User: The target is a nucleotidyltransferase domain protein from Campylobacter hominis: MDNVILPKNTQKELIDIIVKFNPKEIWIFGSFAKGEAKFSSDIDLFIVQKKNCIISHKAVILLRKELNEFGKKYGLEIDVFYDTKKGIKNKILHNDEFYISVFSNAAKIYDTKSSSLSEILKQNSFFHKIWLKFYNFFKTLKEKICKT

The starting binder is a nanobody, numbered sequentially along its chain: DVQLVESGGGLVQPGGSLRLSCAASGRTASIYEMGWFRQAPGKAREFVVAIDRDGRTKDAVSLEGRFTISRDNAKNTVYLQINSLRPEDTAVYYCASLSMPPLFINKRPGFYAYWGQGTLVTVSS

Predicted structure:
């Protein structure tokens, strides 16, 4: 499988599990998003929560269970993070190195505003380019302020 | 920002026990998970054990349950209890904290934002 985020049916199954918990967006990052995945690679996911929707403790427990079952089925370990878009934006604006690293090479695989997952996957490099523009703009701004 | 300071390292005989401490200061409300990692000479930094905000813990299976994490929220401190020490446990032990909300306890050091300076544990007769 060349430069594949995930096999189509496997990715659909993963998305179907997560969308039951009403996410705004789902992103893959790390080795799978970069096309560098190996047999032992973890799937790295970032779930963007809807604006006023903090995932409940009950929902977190159930999502853990379903993703553990998915991981066992495919022999994969899964790492998952979640935050609101506001939280992500705030972390990036304050130069949080790990949030910036996550989204520097992430691929969006689901958006509630989209009816086609294949169209989202085809646009992954586009969203990456948009992200790099925001990253470079804020980095440049900070350097001007701090370096006078 | 979060500052982490480890203490409690030293020289121990095989079969002995040691307790490490990691005190957190600064923006401790932003900490979602705290963990212990170790690095032996010439080896990659490896996961030992971690604890999340809910008190759930996860340890490295290869360490056979000899490593236990606990937390004192009033002191913003986590502890690593190391039992039945072996020469292969000789390493610099690092405390680290994670600032992203995780669904699962994370074992990979690349996800941990803040690190202490490390404390050396040496196991020799």
């Amino acid at each position: 499988m060349d430069n594949v985020i995930l096999p189509k049916n496997t990715q659909k199954e993963l998305i179907d599990i997560i969308v039951k918990f009403n996410p705004k967006e789902i992103w893959i990052f790390g080795s799978f998003a970069k096309g560098e995945a190996k047999f032992s690679s973890d799937i790295d996911l970032f779930i963007v929560q809807k604006k006023n929707c903090i995932i409940s403790h009950k929902a977190v427990i159930l999502l853990r269970k379903e993703l553990n079952e998915f991981g066992k089925k495919y022999g994969l370990e899964i790492d998952v993070f979640y935050d609101t878009k506001k939280g992500i934006k705030n972390k990036i604006l304050h130069n949080d190195e790990f949030y910036i690293s996550v989204f520097s090479n992430a691929a969006k695989i689901y958006d509630t505003k989209s009816s086609s997952l294949s169209e989202i996957l085809k646009q992954n490099s586009f969203f990456h380019k948009i992200w790099l523009k925001f990253y470079n703009f804020f980095k440049t701004l900070k350097e001007k302020i701090c370096k006078t | 920002d979060v500052q982490l300071v480890e203490s409690g390292g030293g020289l121990v005989q095989p079969g002995g026990s040691l307790r490490l401490s990691c005190a957190a200061s600064g923006r401790t409300a932003s900490i979602y998970e705290m963990g212990w990692f170790r690095q032996a000479p010439g080896k990659a930094r490896e996961f030992v054990v971690a604890i999340d905000r809910d008190g759930r813990t996860k340890d490295a299976v290869s360490l056979e349950g000899r490593f236990t994490i606990s937390r004192d929220n009033a002191k913003n401190t986590v502890y690593l209890q190391i039992n039945s020490l072996r020469p292969e446990d000789t390493a610099v032990y690092y405390c680290a904290s994670l600032s992203m909300p995780p669904l699962f306890i994370n074992k990979r050091p690349g996800f941990y934002a803040y690190w202490g300076q490390g404390t050396l544990v040496t196991v020799s007769s």

What is the site like?

Model: It centres on the target strand from E77 to Y82, contacted by the binder's CDR3. Around it lie helical target residues, including L63, R64, L67 and F98, and the acidic D42 and D44. All structures and binding changes here are computed, and none is confirmed by measurement.

User: Does Y112S retain, exceed or fall short of the starting design's binding?

Model: It is predicted to fall far short. Y112 in CDR3 only grazes target F98, and the variant cannot be placed reliably. So faint a contact doesn't explain the loss.

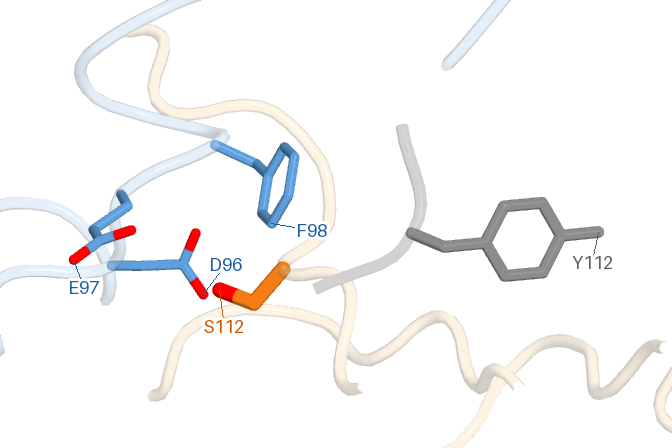
Y112S overlaid on the earlier pose near target D96, E97 and F98, with the old side chain gray, the new orange and target residues blue. These views use one predicted model apiece and draw its polar contacts as dashes; the text counts only contacts that most of the models share.

User: Should S99D with A113I bind worse than the running best?

Model: Yes, far worse in the prediction, with no dependable pose. In CDR3, S99 hydrogen-bonds to target K91 and D96, and A113 rests against target F98. Aspartate may repel D96, or isoleucine may crowd F98.

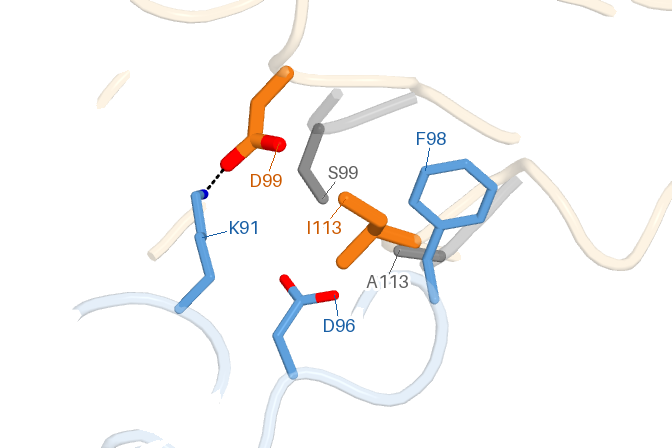
S99D and A113I with target K91, D96 and F98.

User: Should I prioritize D52E with Y112N?

Model: No, predicted binding falls sharply and the pose is uncertain. D52 in CDR2 only brushes target R64. Both variants lacking Y112 fare badly, so that tyrosine may support the loop, though D52E could contribute here.

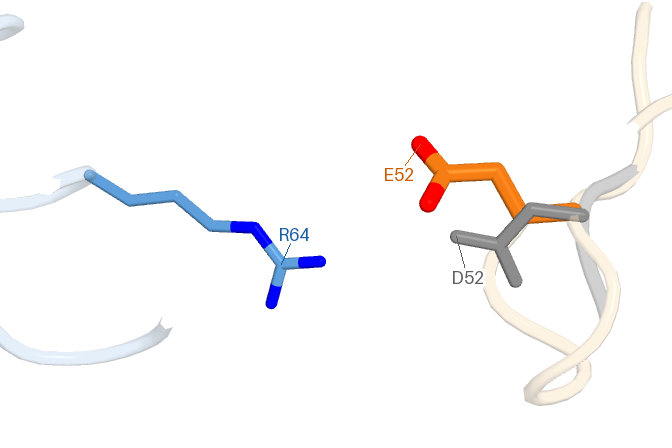
D52E overlaid on the earlier pose beside target R64.

User: Would N106H leave binding unaffected?

Model: No, it is expected to drop. N106 in CDR3 lies against target F81. Histidine keeps that contact and also touches and hydrogen-bonds to target D79, so the contacts don't explain the drop.

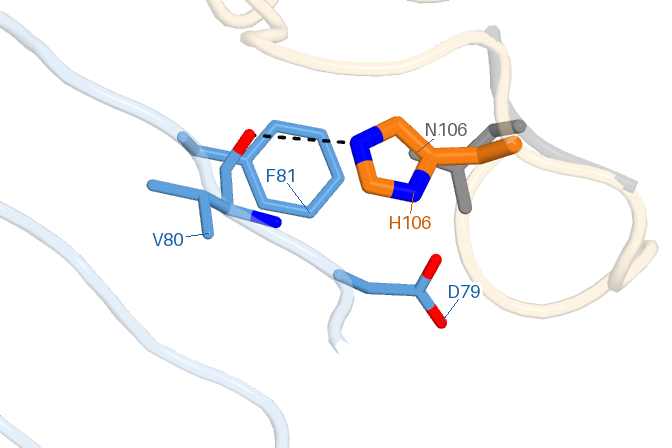
N106H beside target D79, V80 and F81.

User: How does L103F with F104W compare with the running best?

Model: It falls far short in the prediction, without a settled pose. In CDR3, L103 nestles among target V60, L63, R64, V80 and Y82, and F104 meets target R64, L67, N68 and V80. This largely hydrophobic patch may lack room for one or both larger side chains.

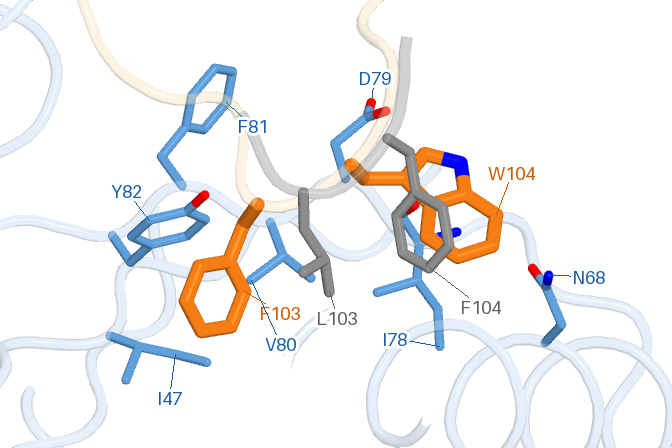
L103F and F104W overlaid on the earlier pose near target N68 and I78 to Y82.

User: Should S99Y bind worse?

Model: Yes, it is predicted to be worse, and its placement is unreliable. A bulky ring may not fit where the small serine bonds to target K91 and D96.

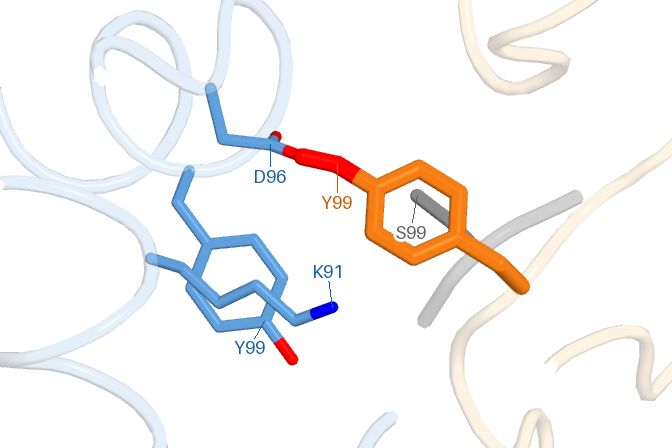
S99Y with target K91, D96 and Y99.

User: Is F111N worth prioritizing?

Model: Not particularly, as predicted binding is about unchanged. F111 in CDR3 touches target F29 and F81, while asparagine touches F81 and F98. Binder L98, M100 and A113 each shed a contact, apparently at little cost.

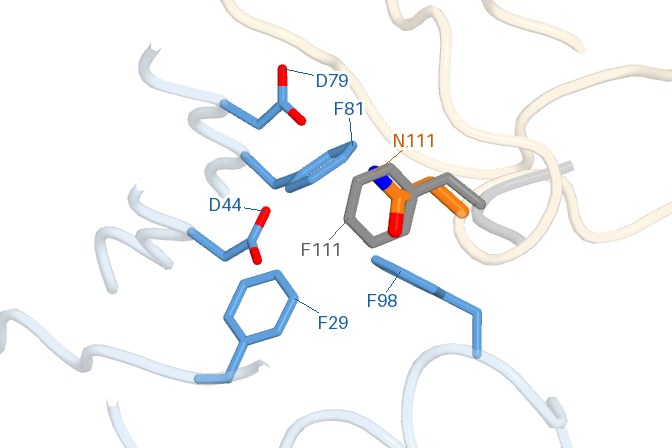
F111N among target F29, D44, D79, F81 and F98.

User: Is it true that R56Y makes no difference?

Model: No, modelled binding drops steeply and the pose becomes doubtful. R56 in CDR2 lies against target R64 despite their like charges. Removing that repulsion might seem helpful, but tyrosine may stack less well there.

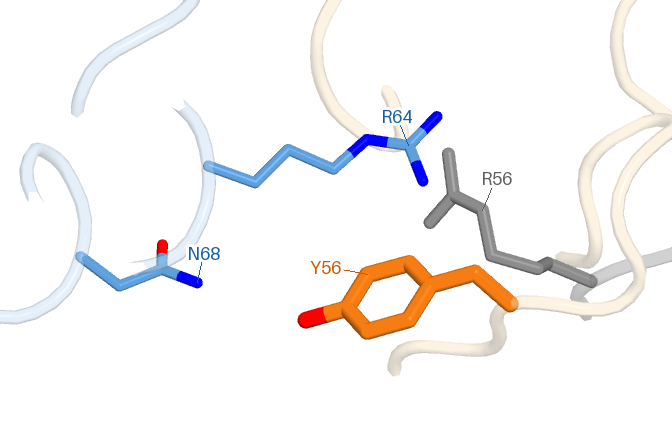
R56Y near target R64 and N68.

User: Does K107Y with G110I match the running best?

Model: It is computed to fall far short, with no trustworthy placement. In CDR3, K107 forms a salt bridge with target E77, and G110 skims target F98. Losing the charge or adding branched bulk could be responsible.

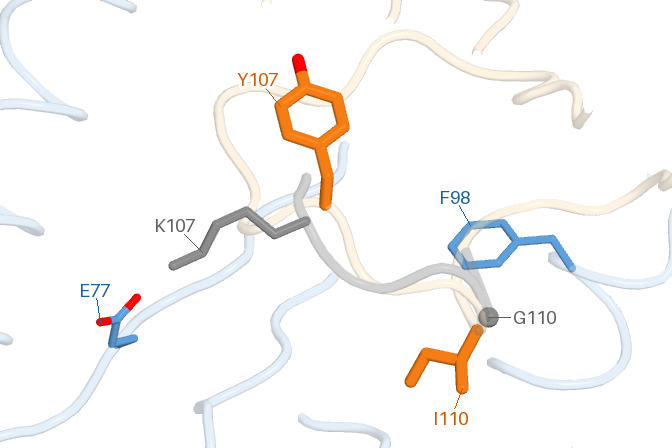
K107Y and G110I with target E77 and F98.

User: Should L98M with N106D bind worse?

Model: Yes, far worse by prediction, and the pose is unresolved. Both original CDR3 residues touch target F81. Aspartate near target D79 could be repelled, but the methionine's effect cannot be separated out.

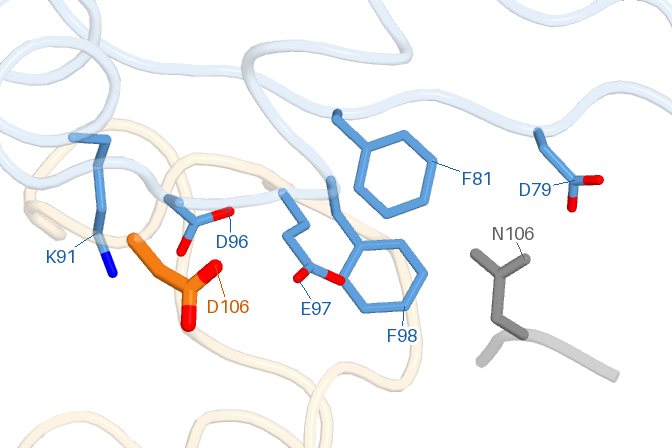
N106D overlaid on the earlier pose near target D79 and F81.

User: Should I prioritize M100R with P101M?

Model: No, expected binding falls heavily, with no firm pose. In CDR3, M100 sits among target F81, F98, Y99 and V102, while P101 lies against target Y82 and pairs with its backbone. Charge may suit that aromatic cluster poorly, and losing proline may loosen the loop.

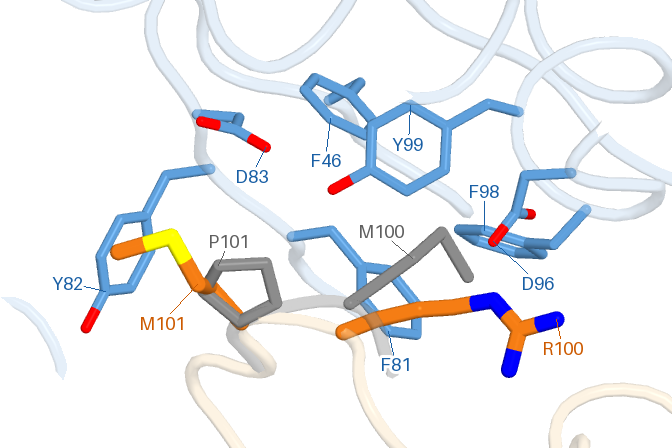
M100R and P101M near target F81, Y82, F98 and Y99.

User: Would N106T leave binding as it is?

Model: No, it is predicted to rise, making this the running best. Threonine trades asparagine's contact with target F81 for a hydrogen bond to target D79. Histidine makes such a bond too, so threonine's compact shape may be what matters.

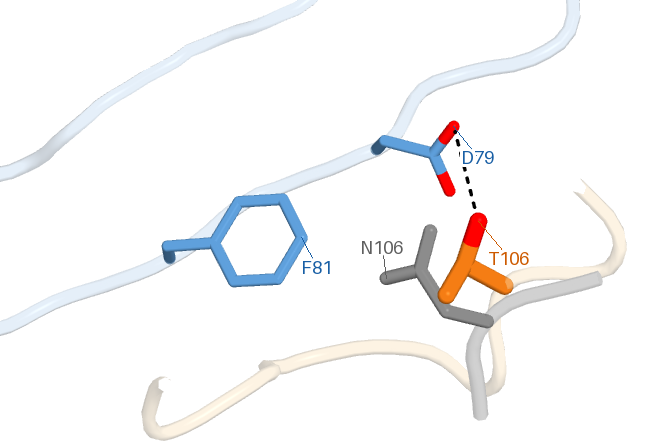
N106T beside target D79 and F81.

User: Does K58L retain the binding of the running best?

Model: It falls short in the prediction. K58 in CDR2 marginally reaches target E77, while leucine makes no lasting contact, and binder F104 loses target N68. The lysine may offer useful attraction to the acidic strand.

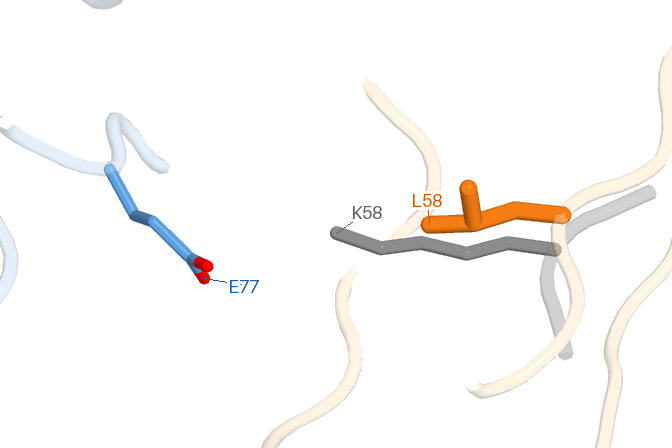
K58L near target E77.

User: Should S99Q with T106R bind worse?

Model: Yes, far worse as modelled, with an uncertain pose. In the running best, S99 only brushes target K91 and Y99, and T106 bonds to target D79. Both replacements are longer, and either may crowd the interface.

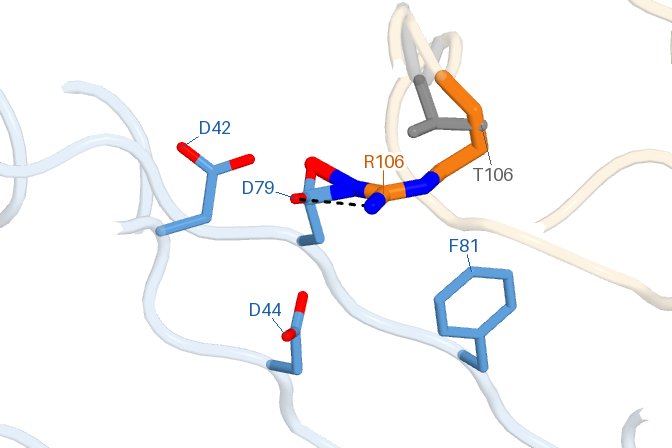
T106R near target D42, D44, D79 and F81.

User: Does L103S deserve priority?

Model: No, predicted binding falls sharply and no reliable pose emerges. L103 contacts target L63, R64, V80 and Y82, and its backbone bonds to R64 and V80. Serine could keep those bonds, so the missing hydrophobic bulk is the likely cause.

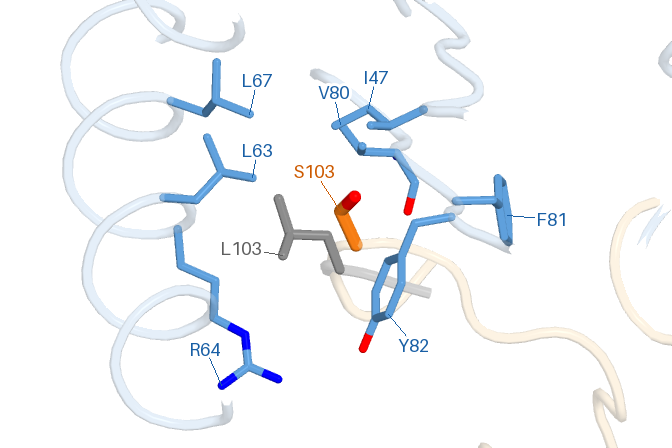
L103S overlaid on the earlier pose near target L63, R64, V80 and Y82.

User: Is binding unaffected by P102S?

Model: No, it is expected to rise, and the swap joins N106T in the running best. Both proline and serine at this CDR3 position touch target F81. Binder F111 gains target F98, while binder L98, L103 and A113 each lose a contact. The loop may settle differently, but the contacts give no clear reason.

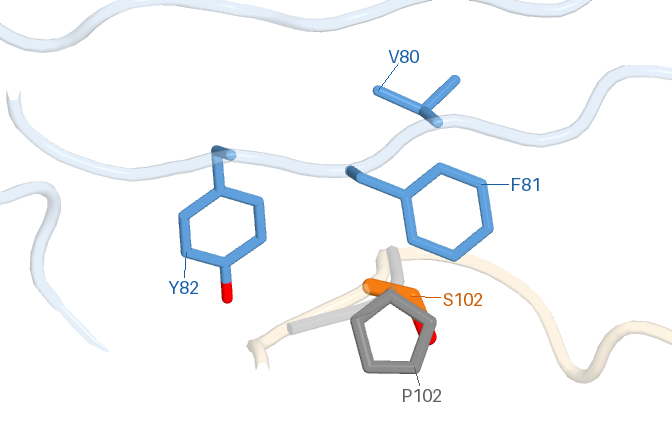
P102S beside target V80, F81 and Y82.

User: How does R108K with F111Y compare?

Model: It exceeds the running best in the prediction and is carried forward. In CDR3, lysine keeps arginine's salt bridges to target D42, D44 and D79 and fits closely against D42. Tyrosine keeps the ring's contacts with target F29, D79, F81 and F98 and adds a hydrogen bond to D44. Both suit an acidic patch edged with aromatics, and neither can be credited alone.

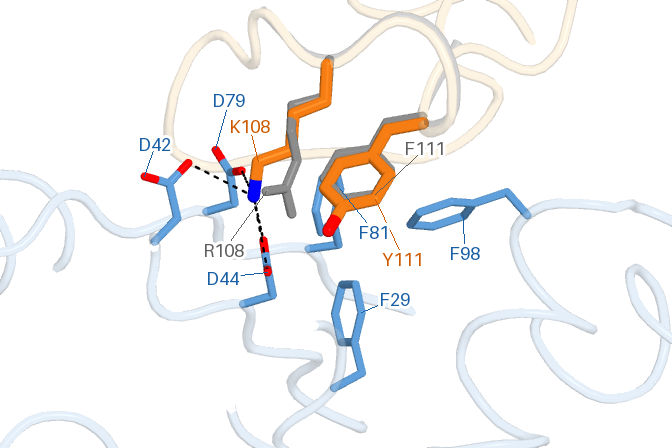
R108K and F111Y among target F29, D42, D44, D79, F81 and F98.

User: Should G110E bind worse?

Model: No, it is predicted to bind about the same, and the running best keeps glycine. Either residue only skims target F98, so glutamate probably has little to interact with.

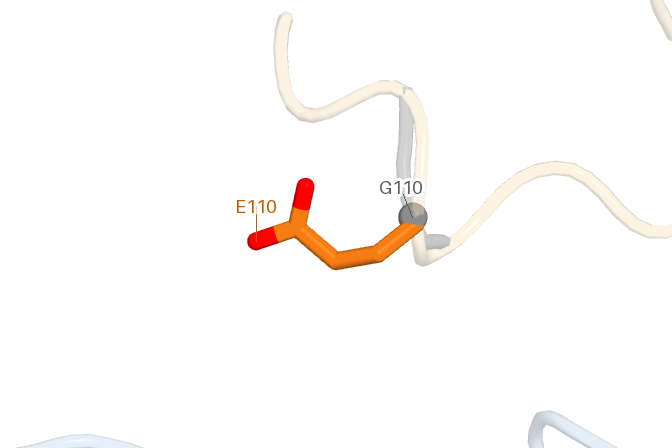
G110E, with no target residue close enough to draw.

User: Which design is best overall?

Model: The one carrying P102S, N106T, R108K and F111Y, which has a confidently modelled interface and is predicted to bind far better than the start: DVQLVESGGGLVQPGGSLRLSCAASGRTASIYEMGWFRQAPGKAREFVVAIDRDGRTKDAVSLEGRFTISRDNAKNTVYLQINSLRPEDTAVYYCASLSMPSLFITKKPGYYAYWGQGTLVTVSS

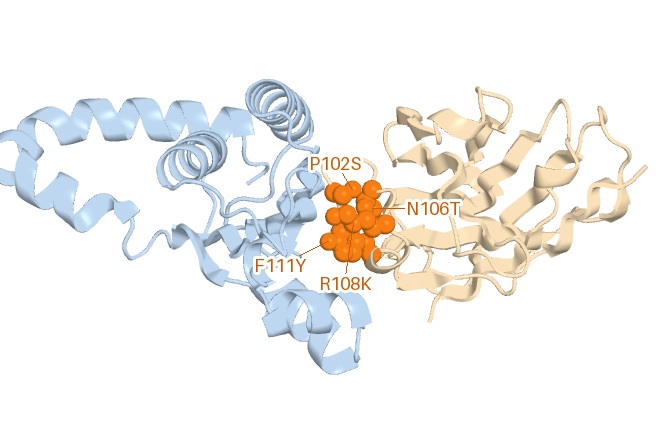
The final complex, with the target pale blue, the binder pale orange and the changed side chains as orange spheres.

User: What does this target want from a binder?

Model: The predictions favor a CDR3 whose backbone pairs with target V80 and Y82 through binder L103 and P101. Hydrophobic side chains flank that pairing, with binder M100 against target F81, F98 and Y99, and binder L103 and F104 toward target L63 and L67. The target's acidic D42, D44 and D79 suit a positive charge at binder 108 and hydroxyls at 106 and 111, although 111 also tolerates asparagine. Serine is favored at binder 99 and 102.

They also favor keeping binder R56, K58 and Y112, which a contact map would undervalue. Avoid bulk at binder 99 and 106, and a small polar residue at 103. Enlarging 103 and 104 together, or replacing M100 and P101 with arginine and methionine, is also disfavored, though each was tried only as a pair.